# Fitting a nanobody to a response regulator from Cytophagales

The site on this Cytophagales response regulator poses a problem of mixed chemistry. Its helices expose a phenylalanine, aliphatic side chains and prolines, interspersed with charged and polar groups from the helices and neighbouring loops. A binder has to cover the greasy surface while giving partners to the polar groups it shields from water.

The target, possibly one domain of a larger protein: MKSLYHVLIAEDDPFIRKVLRQTLKDDFDVVTKENGIEAVSWLEEGNPVDIILSDIQMPHLDGKGLIRTLRASPLFHKMPIIILSTYSDSATRIDFLKLGADDYVVKPFNPIEVKAKIMAVLRRAEANNPGSAS

The starting binder, a 122-residue nanobody: QVQLQESGGGLVQAGGSLRLSCAASGRIDSNSLEGWFRQAPGKEREFVAAVFLRNGDTYNADSVKGRFTISRDNAKNTVSLQMNSLKPEDTAVYYCAALSADRGGGGTYTYWGQGTQVTVSS

In silico complex, binder last:
């Protein structure tokens, strides 16, 4: 068994979920969920998660709601999160970064570039909080 | 806005080959993914293969790795799936899919074709 970083993906589009899982599975332990409610439930069940990829438009709990929920949690307030969005305008990107997102990716995207961004975010999270890895 | 039309399905003996084609009648963003899914009776639709249009990177499900090859002809706006070494478990309706951004709605939308039947007899 290899100890890999755990990636949680909250995305309601099955094409995106399947392609991302296929792209990431050799480098990460990947779990996919169809909405923010299922993603939060996965975290609350005590499952390990090192980074979240989240769509902004999902049924039940959207990406803004997910970020707010995580940042208000004493357990998950430092959880790295990358937003996947169809909005390419600077104002929307800035809004999500100010809300607490660690990165923002415009859909449609190259899945290999998403993998590179996951690694970059994880590297920054380790550098800023080296004791949290334990 | 995008309409997808599959062709190339049919009946084939185990070990044989088929080539599926999917023609798109509409604009697909070059930063888009196109691909194939399949659905056997009583089963959920499963991912088969995808290609990223801008650079041609391909992604295959493990069940078809080494046997199926996805390719894209940008000039003809078609995506193809070459299926070799076919097995009875490859029997399914094959759907072409294209991922696009919904610029007016702020989400993504997957466009699906109507499907083409592939039947592999033993």
């Amino acid at each position: 068994m290899k100890s890999l970083y755990h990636v949680l993906i909250a995305e309601d589009d099955p094409f995106i979920r399947k392609v991302l899982r296929q792209t990431l599975k050799d480098d990460f332990d990947v779990v996919t969920k169809e909405n923010g409610i299922e993603a939060v439930s996965w975290l609350e069940e005590g499952n390990p998660v090192d980074i979240i990829l989240s769509d902004i438009q999902m049924p039940h709990l959207d990406g803004k709601g997910l970020i707010r929920t995580l940042r208000a949690s004493p357990l998950f307030h430092k959880m790295p999160i990358i937003i996947l969005s169809t909005y390419s305008d600077s104002a929307t990107r800035i809004d999500f970064l100010k809300l607490g997102a660690d990165d923002y990716v415009v859909k449609p995207f190259n899945p290999i570039e998403v993998k590179a961004k996951i690694m970059a975010v994880l590297r920054r999270a380790e550098a800023n909080n080296p004791g949290s890895a334990s | 806005q995008v309409q997808l039309q599959e062709s190339g399905g049919g009946l084939v003996q185990a070990g044989g080959s088929l080539r599926l084609s999917c023609a798109a009648s509409g604009r697909i963003d070059s930063n888009s993914l196109e691909g194939w899914f399949r659905q056997a009776p009583g089963k959920e639709r499963e991912f088969v293969a995808a290609v990223f249009l801008r650079n041609g990177d391909t992604y295959n499900a493990d069940s078809v790795k080494g046997r199926f090859t996805i390719s894209r002809d940008n000039a003809k706006n078609t995506v193809s799936l070459q299926m070799n070494s076919l097995k009875p478990e490859d029997t399914a309706v094959y759907y072409c899919a294209a991922l696009s951004a919904d610029r007016g709605g702020g989400g993504t939308y997957t466009y699906w074709g109507q499907g083409t039947q592939v039947t592999v007899s033993s």

Every structure and outcome here is a computational prediction, with no experimental measurement behind it. Numbering is sequential along each chain and follows no antibody scheme.

In the starting model, the binder's Leu33, Phe37, Ala50, Ala97, Leu99 and Thr110 gather around the target's Phe15. CDR2 reaches the target's Phe109 to Ile112, while CDR3 runs past its Gln57, Thr86 and Lys107. Each variant makes one change to the incumbent, the best design so far.

## Gly105→Arg

The binder's Gly105, in a glycine-rich stretch of CDR3, makes a backbone hydrogen bond to the target's Gln57. Following Gly105→Arg, the target is predicted to be bound better, and this variant becomes the incumbent.

The arginine finds no lasting partner, and the adjacent glycines lose their hydrogen bonds to the target's Gln57 and Thr86. However, the binder's Leu99 now rests on the target's Pro108, and its Thr108 bonds to the backbone of Lys107. Replacing a flexible glycine may favor a better-seated loop.

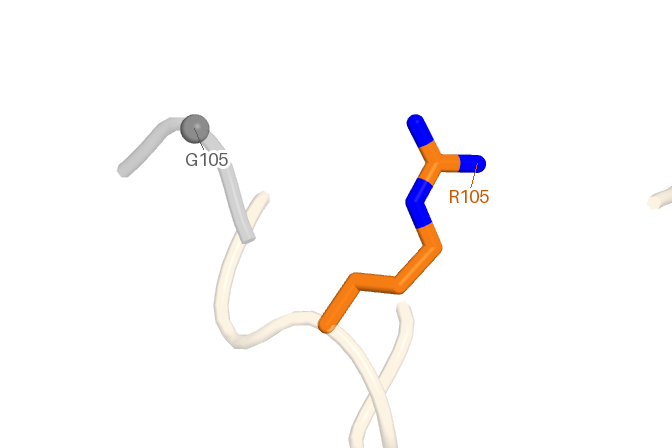
Gly105→Arg, with the old binder laid onto the new pose, the old residue gray and the new one orange; target residues, blue in the close-ups, are too distant to appear here. Throughout, dashed lines are the polar contacts of just the one model drawn; the text follows the consensus of the predictions, so the two can differ.

## Tyr59→His

Tyr59 in CDR2 hydrogen-bonds to the target's Asn110 and lies against Pro111 and Ile112. The interaction made by the Tyr59→His variant is expected to keep about the strength of the incumbent, which stays in place.

Histidine retains the packing and bonds to the target's Thr23 instead, while the binder's Ala50 loses touch with Phe15. One polar ring can apparently stand in for another.

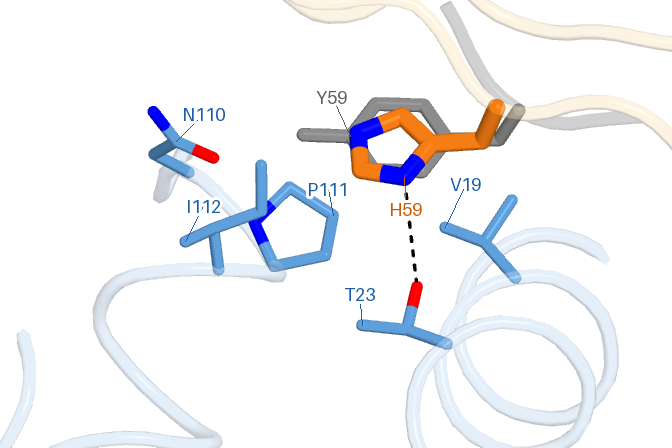
Tyr59→His with the target's Val19, Thr23, Asn110, Pro111 and Ile112.

## Glu34→Val

Glu34 in CDR1 only grazes the target's Phe15. The Glu34→Val variant's predicted engagement with the target intensifies greatly, and the new incumbent carries both Arg105 and Val34.

Valine has just as little contact with Phe15. Elsewhere, the binder's Tyr59 gains packing on the target's Val19 and a hydrogen bond to the Ile112 backbone, while its Thr108 leaves Thr86. Position 34 usually faces a nanobody's core, where burying a charge is costly, so valine may give better support to the residues around Phe15.

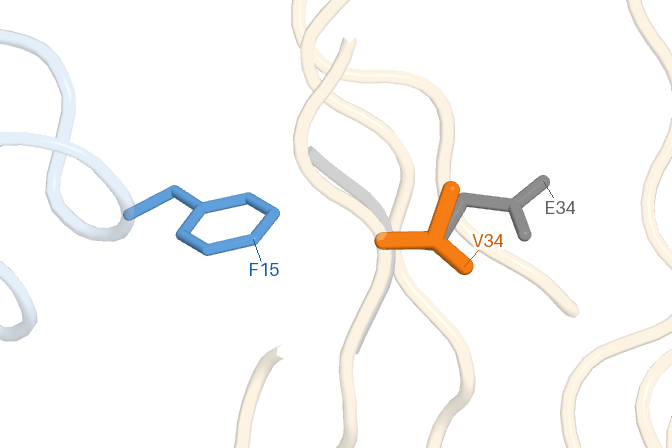
Glu34→Val beside the target's Phe15.

## Ala101→Leu

Ala101 in CDR3 sits at the fringe of the target's Pro108. Set against the incumbent, the Ala101→Leu variant's computed binding is judged worse.

The larger side chain makes no more of Pro108 than alanine does. The binder's Thr108 regains the target's Thr86, but its Tyr59 loses Val19. The added bulk seems to shift the fit without covering useful surface.

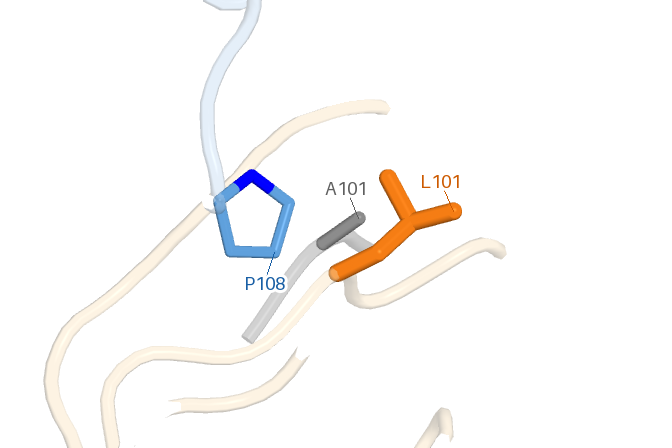
Ala101→Leu beside the target's Pro108.

## Leu33→Lys

Leu33 in CDR1 presses against the target's Phe15 and Pro111. For the Leu33→Lys variant, the predicted verdict is strongly detrimental.

No reliable bound arrangement emerges, so there are no new contacts to read. A plausible cause is that an amino group would be stranded between two nonpolar rings, with nothing to balance its charge.

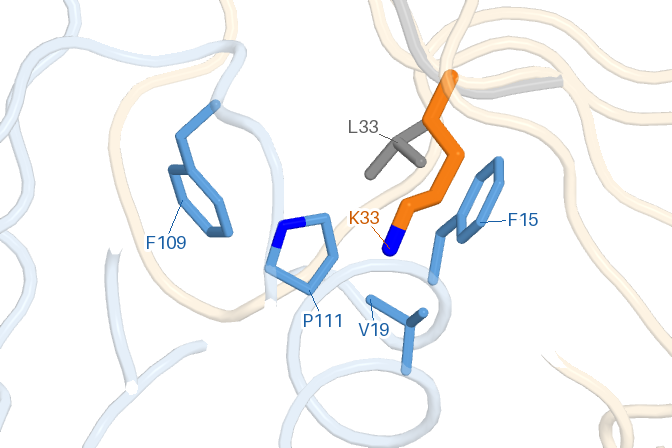
Leu33→Lys, with the variant laid onto the earlier pose, among the target's Phe15, Val19, Phe109 and Pro111.

## Leu33→Met

Methionine now replaces the same leucine at the target's Phe15 and Pro111. Relative to the incumbent, Leu33→Met is predicted to make a much poorer binder.

Methionine keeps both contacts and also reaches Val19. Yet the binder's Tyr59 loses its bond to the Ile112 backbone, and its Lys65 comes near the target's Lys25, bringing like charges together. Hydrophobicity alone appears insufficient: the longer, unbranched chain may seat the whole nanobody differently.

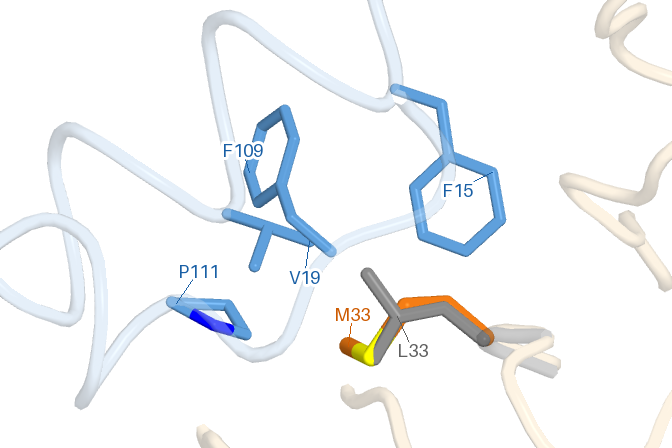
Leu33→Met among the target's Phe15, Val19, Phe109 and Pro111.

## Asn31→Thr

Asn31 in CDR1 brushes the target's Pro108 and Phe109. With Asn31→Thr, the target is expected to be bound less well than by the incumbent.

Threonine touches the same residues just as lightly, and the binder's Tyr59 slips off the target's Val19. The local contacts do not explain the loss, although branching next to the backbone could alter the loop's shape.

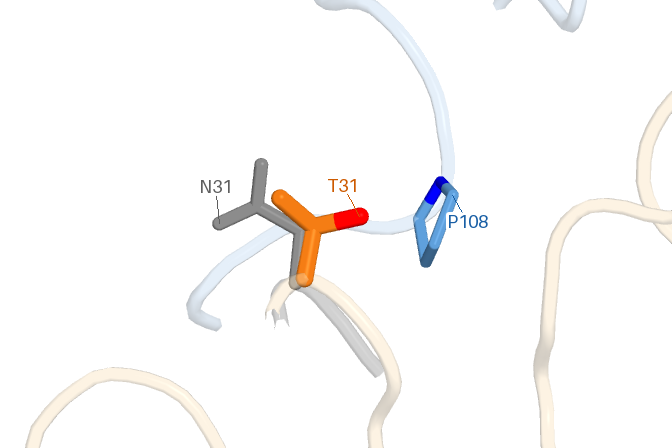
Asn31→Thr beside the target's Pro108.

## Ser32→Thr

In the incumbent, Ser32 of CDR1 makes only glancing contact with the target's Pro108. The modelled interaction of the Ser32→Thr variant loses strength against the incumbent.

Threonine, larger by a methyl group, does pack against Pro108. But the binder's Tyr59 loses both Val19 and the Ile112 backbone, and its Thr108 loses the bond to Lys107. The methyl may act as a wedge, making a local contact at the expense of the wider fit.

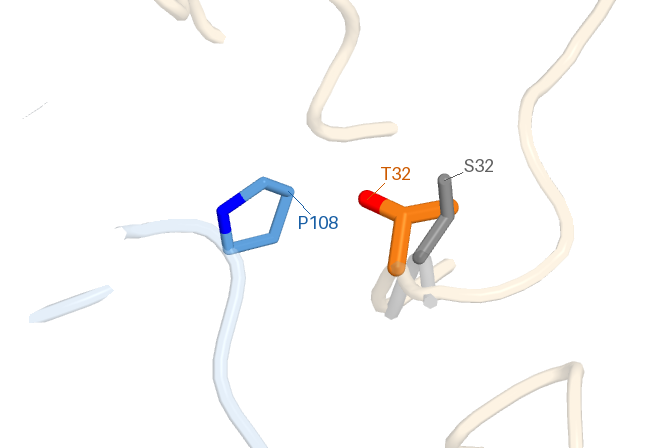
Ser32→Thr beside the target's Pro108.

## Asp57→Ser

The binder's Asp57, in CDR2, hydrogen-bonds to the target's Asn110. The Asp57→Ser variant's engagement with the target is predicted to fade sharply.

Serine holds no consistent contact. The binder's Tyr59 also loses Val19, and the return of its Thr108 to Thr86 does not compensate. A carboxylate is a strong hydrogen-bond acceptor, and serine probably lacks the reach to replace it.

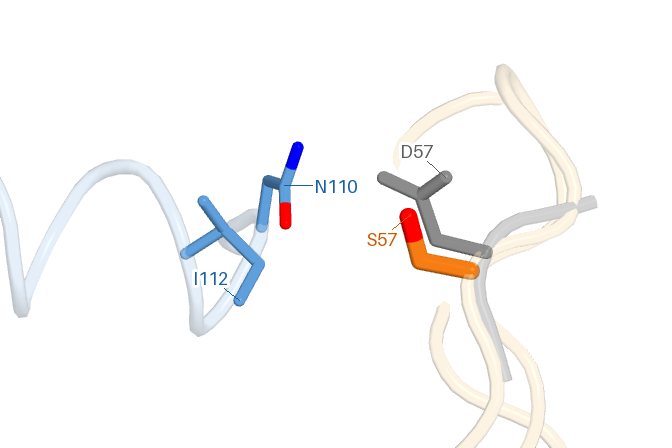
Asp57→Ser with the target's Asn110 and Ile112.

## Leu99→Ile

Leu99 in CDR3 spans the target's Phe15, Ile16 and Pro108. When the Leu99→Ile variant is compared with the incumbent, its predicted binding is judged far worse.

Isoleucine keeps Phe15 and Ile16 but misses Pro108. The binder's Thr110 comes off Phe15 and its Tyr59 loses the Ile112 backbone bond, though its Thr108 gains Thr86. These side chains are isomers, which points to shape: leucine branches farther from the backbone, apparently where there is room.

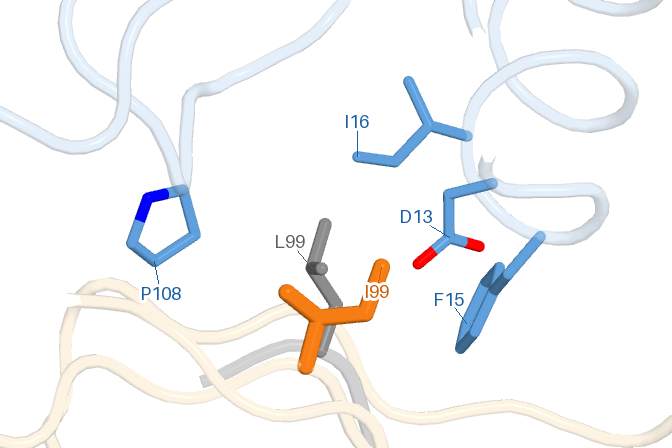
Leu99→Ile among the target's Asp13, Phe15, Ile16 and Pro108.

## Leu33→Thr

This change puts a small polar residue where Leu33 meets the target's Phe15 and Pro111. The computed verdict on Leu33→Thr is heavily detrimental.

The variant yields no dependable pose. Threonine would presumably leave a gap and bring a hydroxyl into greasy surroundings. Taken with lysine and methionine, it suggests that both leucine's shape and its nonpolar character matter.

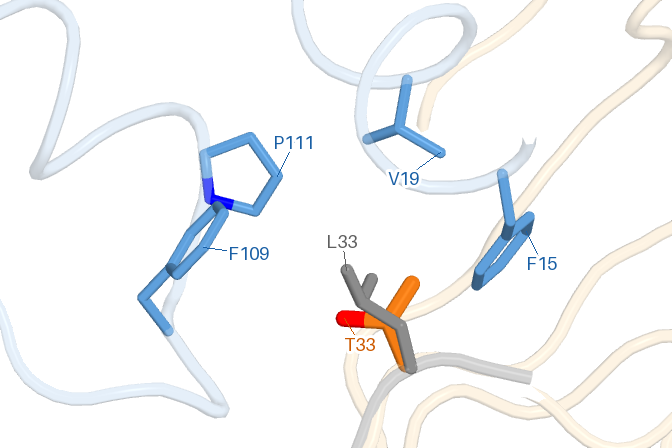
Leu33→Thr with the target's Phe15, Val19, Phe109 and Pro111.

## Gly35→Ile

Gly35, at the end of CDR1, is in marginal contact with the target's Phe15. Compared with the incumbent, Gly35→Ile makes a far poorer predicted binder.

The complex cannot be modelled with confidence. Glycine has no side chain, and the space it leaves may be what Phe15 needs to settle against the nanobody. Isoleucine would crowd that space.

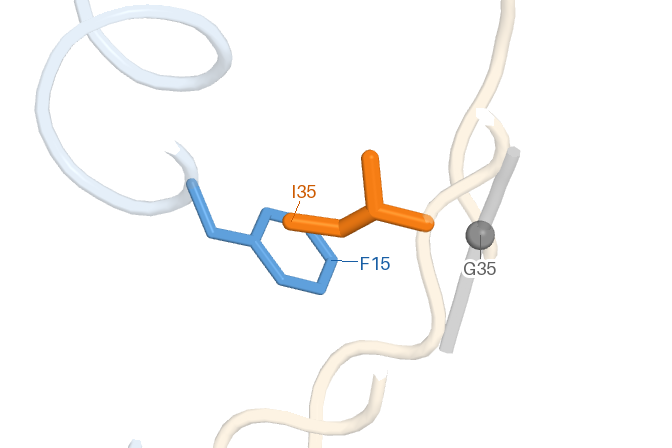
Gly35→Ile, with the variant laid onto the earlier pose, beside the target's Phe15.

## Gly35→Val

Valine, a carbon smaller than isoleucine, replaces the same glycine beside the target's Phe15. After Gly35→Val, the target is predicted to be bound far less well than by the incumbent.

Valine skims the target's Val19 instead, and the interface rearranges. The binder's Leu33 loses Phe15, and its Phe47 loses Lys18 and Val19. New contacts from its Phe37 to Val19, Arg45 to Lys18 and Asp57 to Ile112 do not make up the difference. Even valine seems to displace the target's helix from its seat.

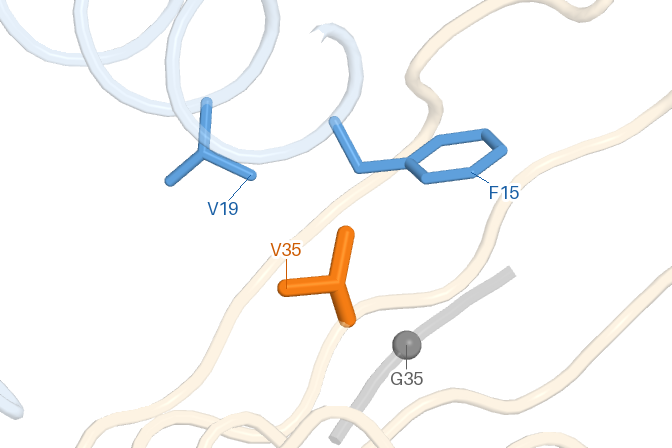
Gly35→Val with the target's Phe15 and Val19.

## Ala101→Gly

This change removes the methyl group of Ala101, which scarcely meets the target's Pro108. The Ala101→Gly variant's interaction is expected to match the incumbent's in strength, so alanine is retained.

Glycine has no persistent contact, and the binder's Thr108 picks up the target's Thr86. The methyl seems dispensable. Together with the leucine result, this suggests that being small is what suits this position.

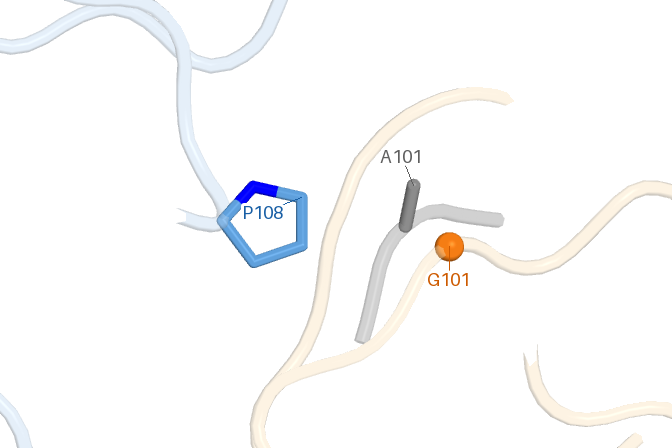
Ala101→Gly beside the target's Pro108.

## Ser100→Arg

Ser100 in CDR3 touches the target's Pro108 only faintly. The Ser100→Arg variant's modelled engagement with the target fades a great deal.

Arginine finds no stable partner. The binder's Gly107 regains a backbone bond to the target's Thr86, but its Tyr59 and Thr108 lose their bonds to the backbones of Ile112 and Lys107. The long, charged side chain may disturb a loop conformation that serine supports.

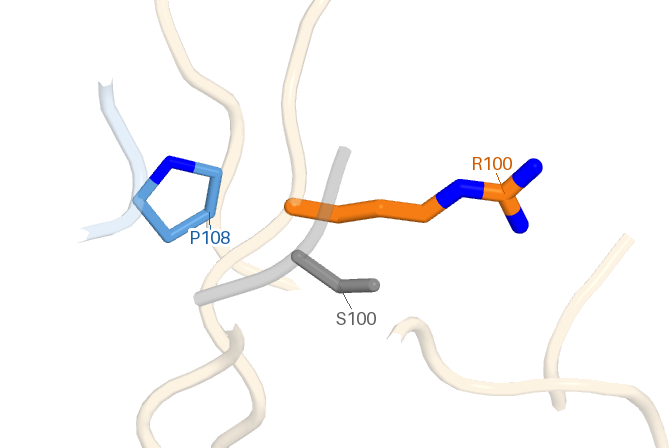
Ser100→Arg beside the target's Pro108.

## Ser100→Gly

Here the same serine, at the edge of the target's Pro108, loses its side chain altogether. Weighed against the incumbent, the Ser100→Gly variant's predicted binding is judged much worse.

Glycine makes no regular contact, and the bonds to the Ile112 and Lys107 backbones disappear again. The binder's Leu99 also leaves Pro108, which its Ser32 takes up. Since both a larger and a smaller residue do badly, bulk alone cannot be the cause. Serine probably helps hold CDR3 in shape.

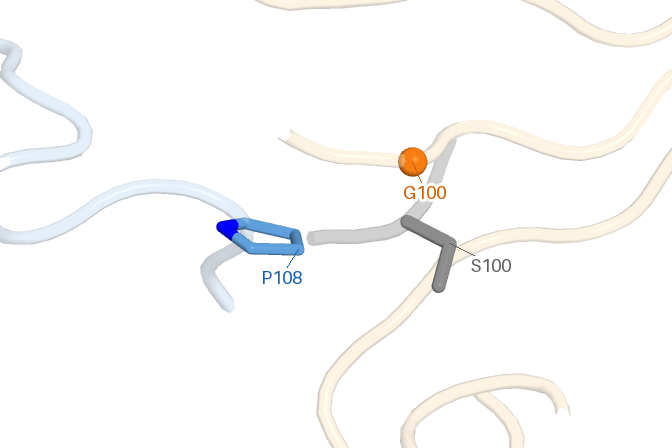
Ser100→Gly beside the target's Pro108.

## What this target wants from a binder

The best design overall carries Gly105→Arg and Glu34→Val. It is predicted to bind far better than the starting nanobody, and its modelled interface is moderately confident.

Its sequence: QVQLQESGGGLVQAGGSLRLSCAASGRIDSNSLVGWFRQAPGKEREFVAAVFLRNGDTYNADSVKGRFTISRDNAKNTVSLQMNSLKPEDTAVYYCAALSADRGRGGTYTYWGQGTQVTVSS

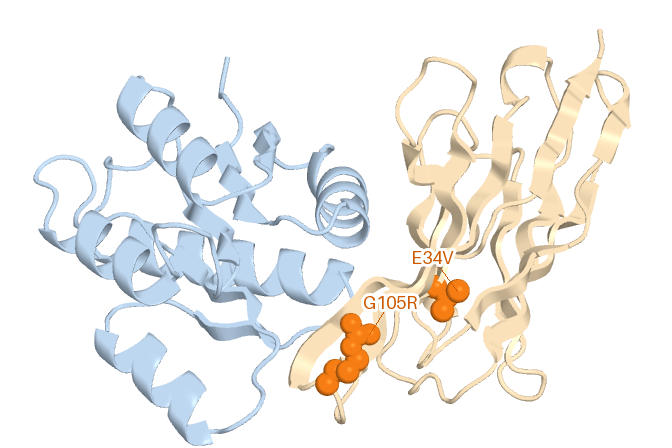
The final complex, with the target pale blue, the binder pale orange and the changed side chains, Val34 and Arg105, as orange spheres.

The predictions favor a closely fitted nonpolar cradle for the target's Phe15. On the binder, that means leucine at 33 to bridge to Pro111, leucine at 99 to reach Ile16 and Pro108, and glycine at 35 to leave room. The binder's Phe37, Ala50 and Ala97 complete the cradle, with Phe47 and Phe52 packing on either side, though none of these is varied here.

Around this centre, the predictions favor polar partners with enough reach: aspartate at binder position 57 for the target's Asn110, and tyrosine or histidine at 59 against Pro111. The model also pairs the binder's Asp62 with Lys25, Thr108 with the Lys107 backbone and Thr110 with Asp13, all untested individually.

Residues with little direct contact matter too, probably by shaping the binder. The predictions favor valine over glutamate at 34, arginine over glycine at 105, Asn31, Ser32 and Ser100 left alone, and a small residue at 101. They disfavor charge or polarity at 33, filling the space at 35, adding bulk beside the target's Pro108, and exchanging either key leucine for a similar hydrophobic residue of a different shape.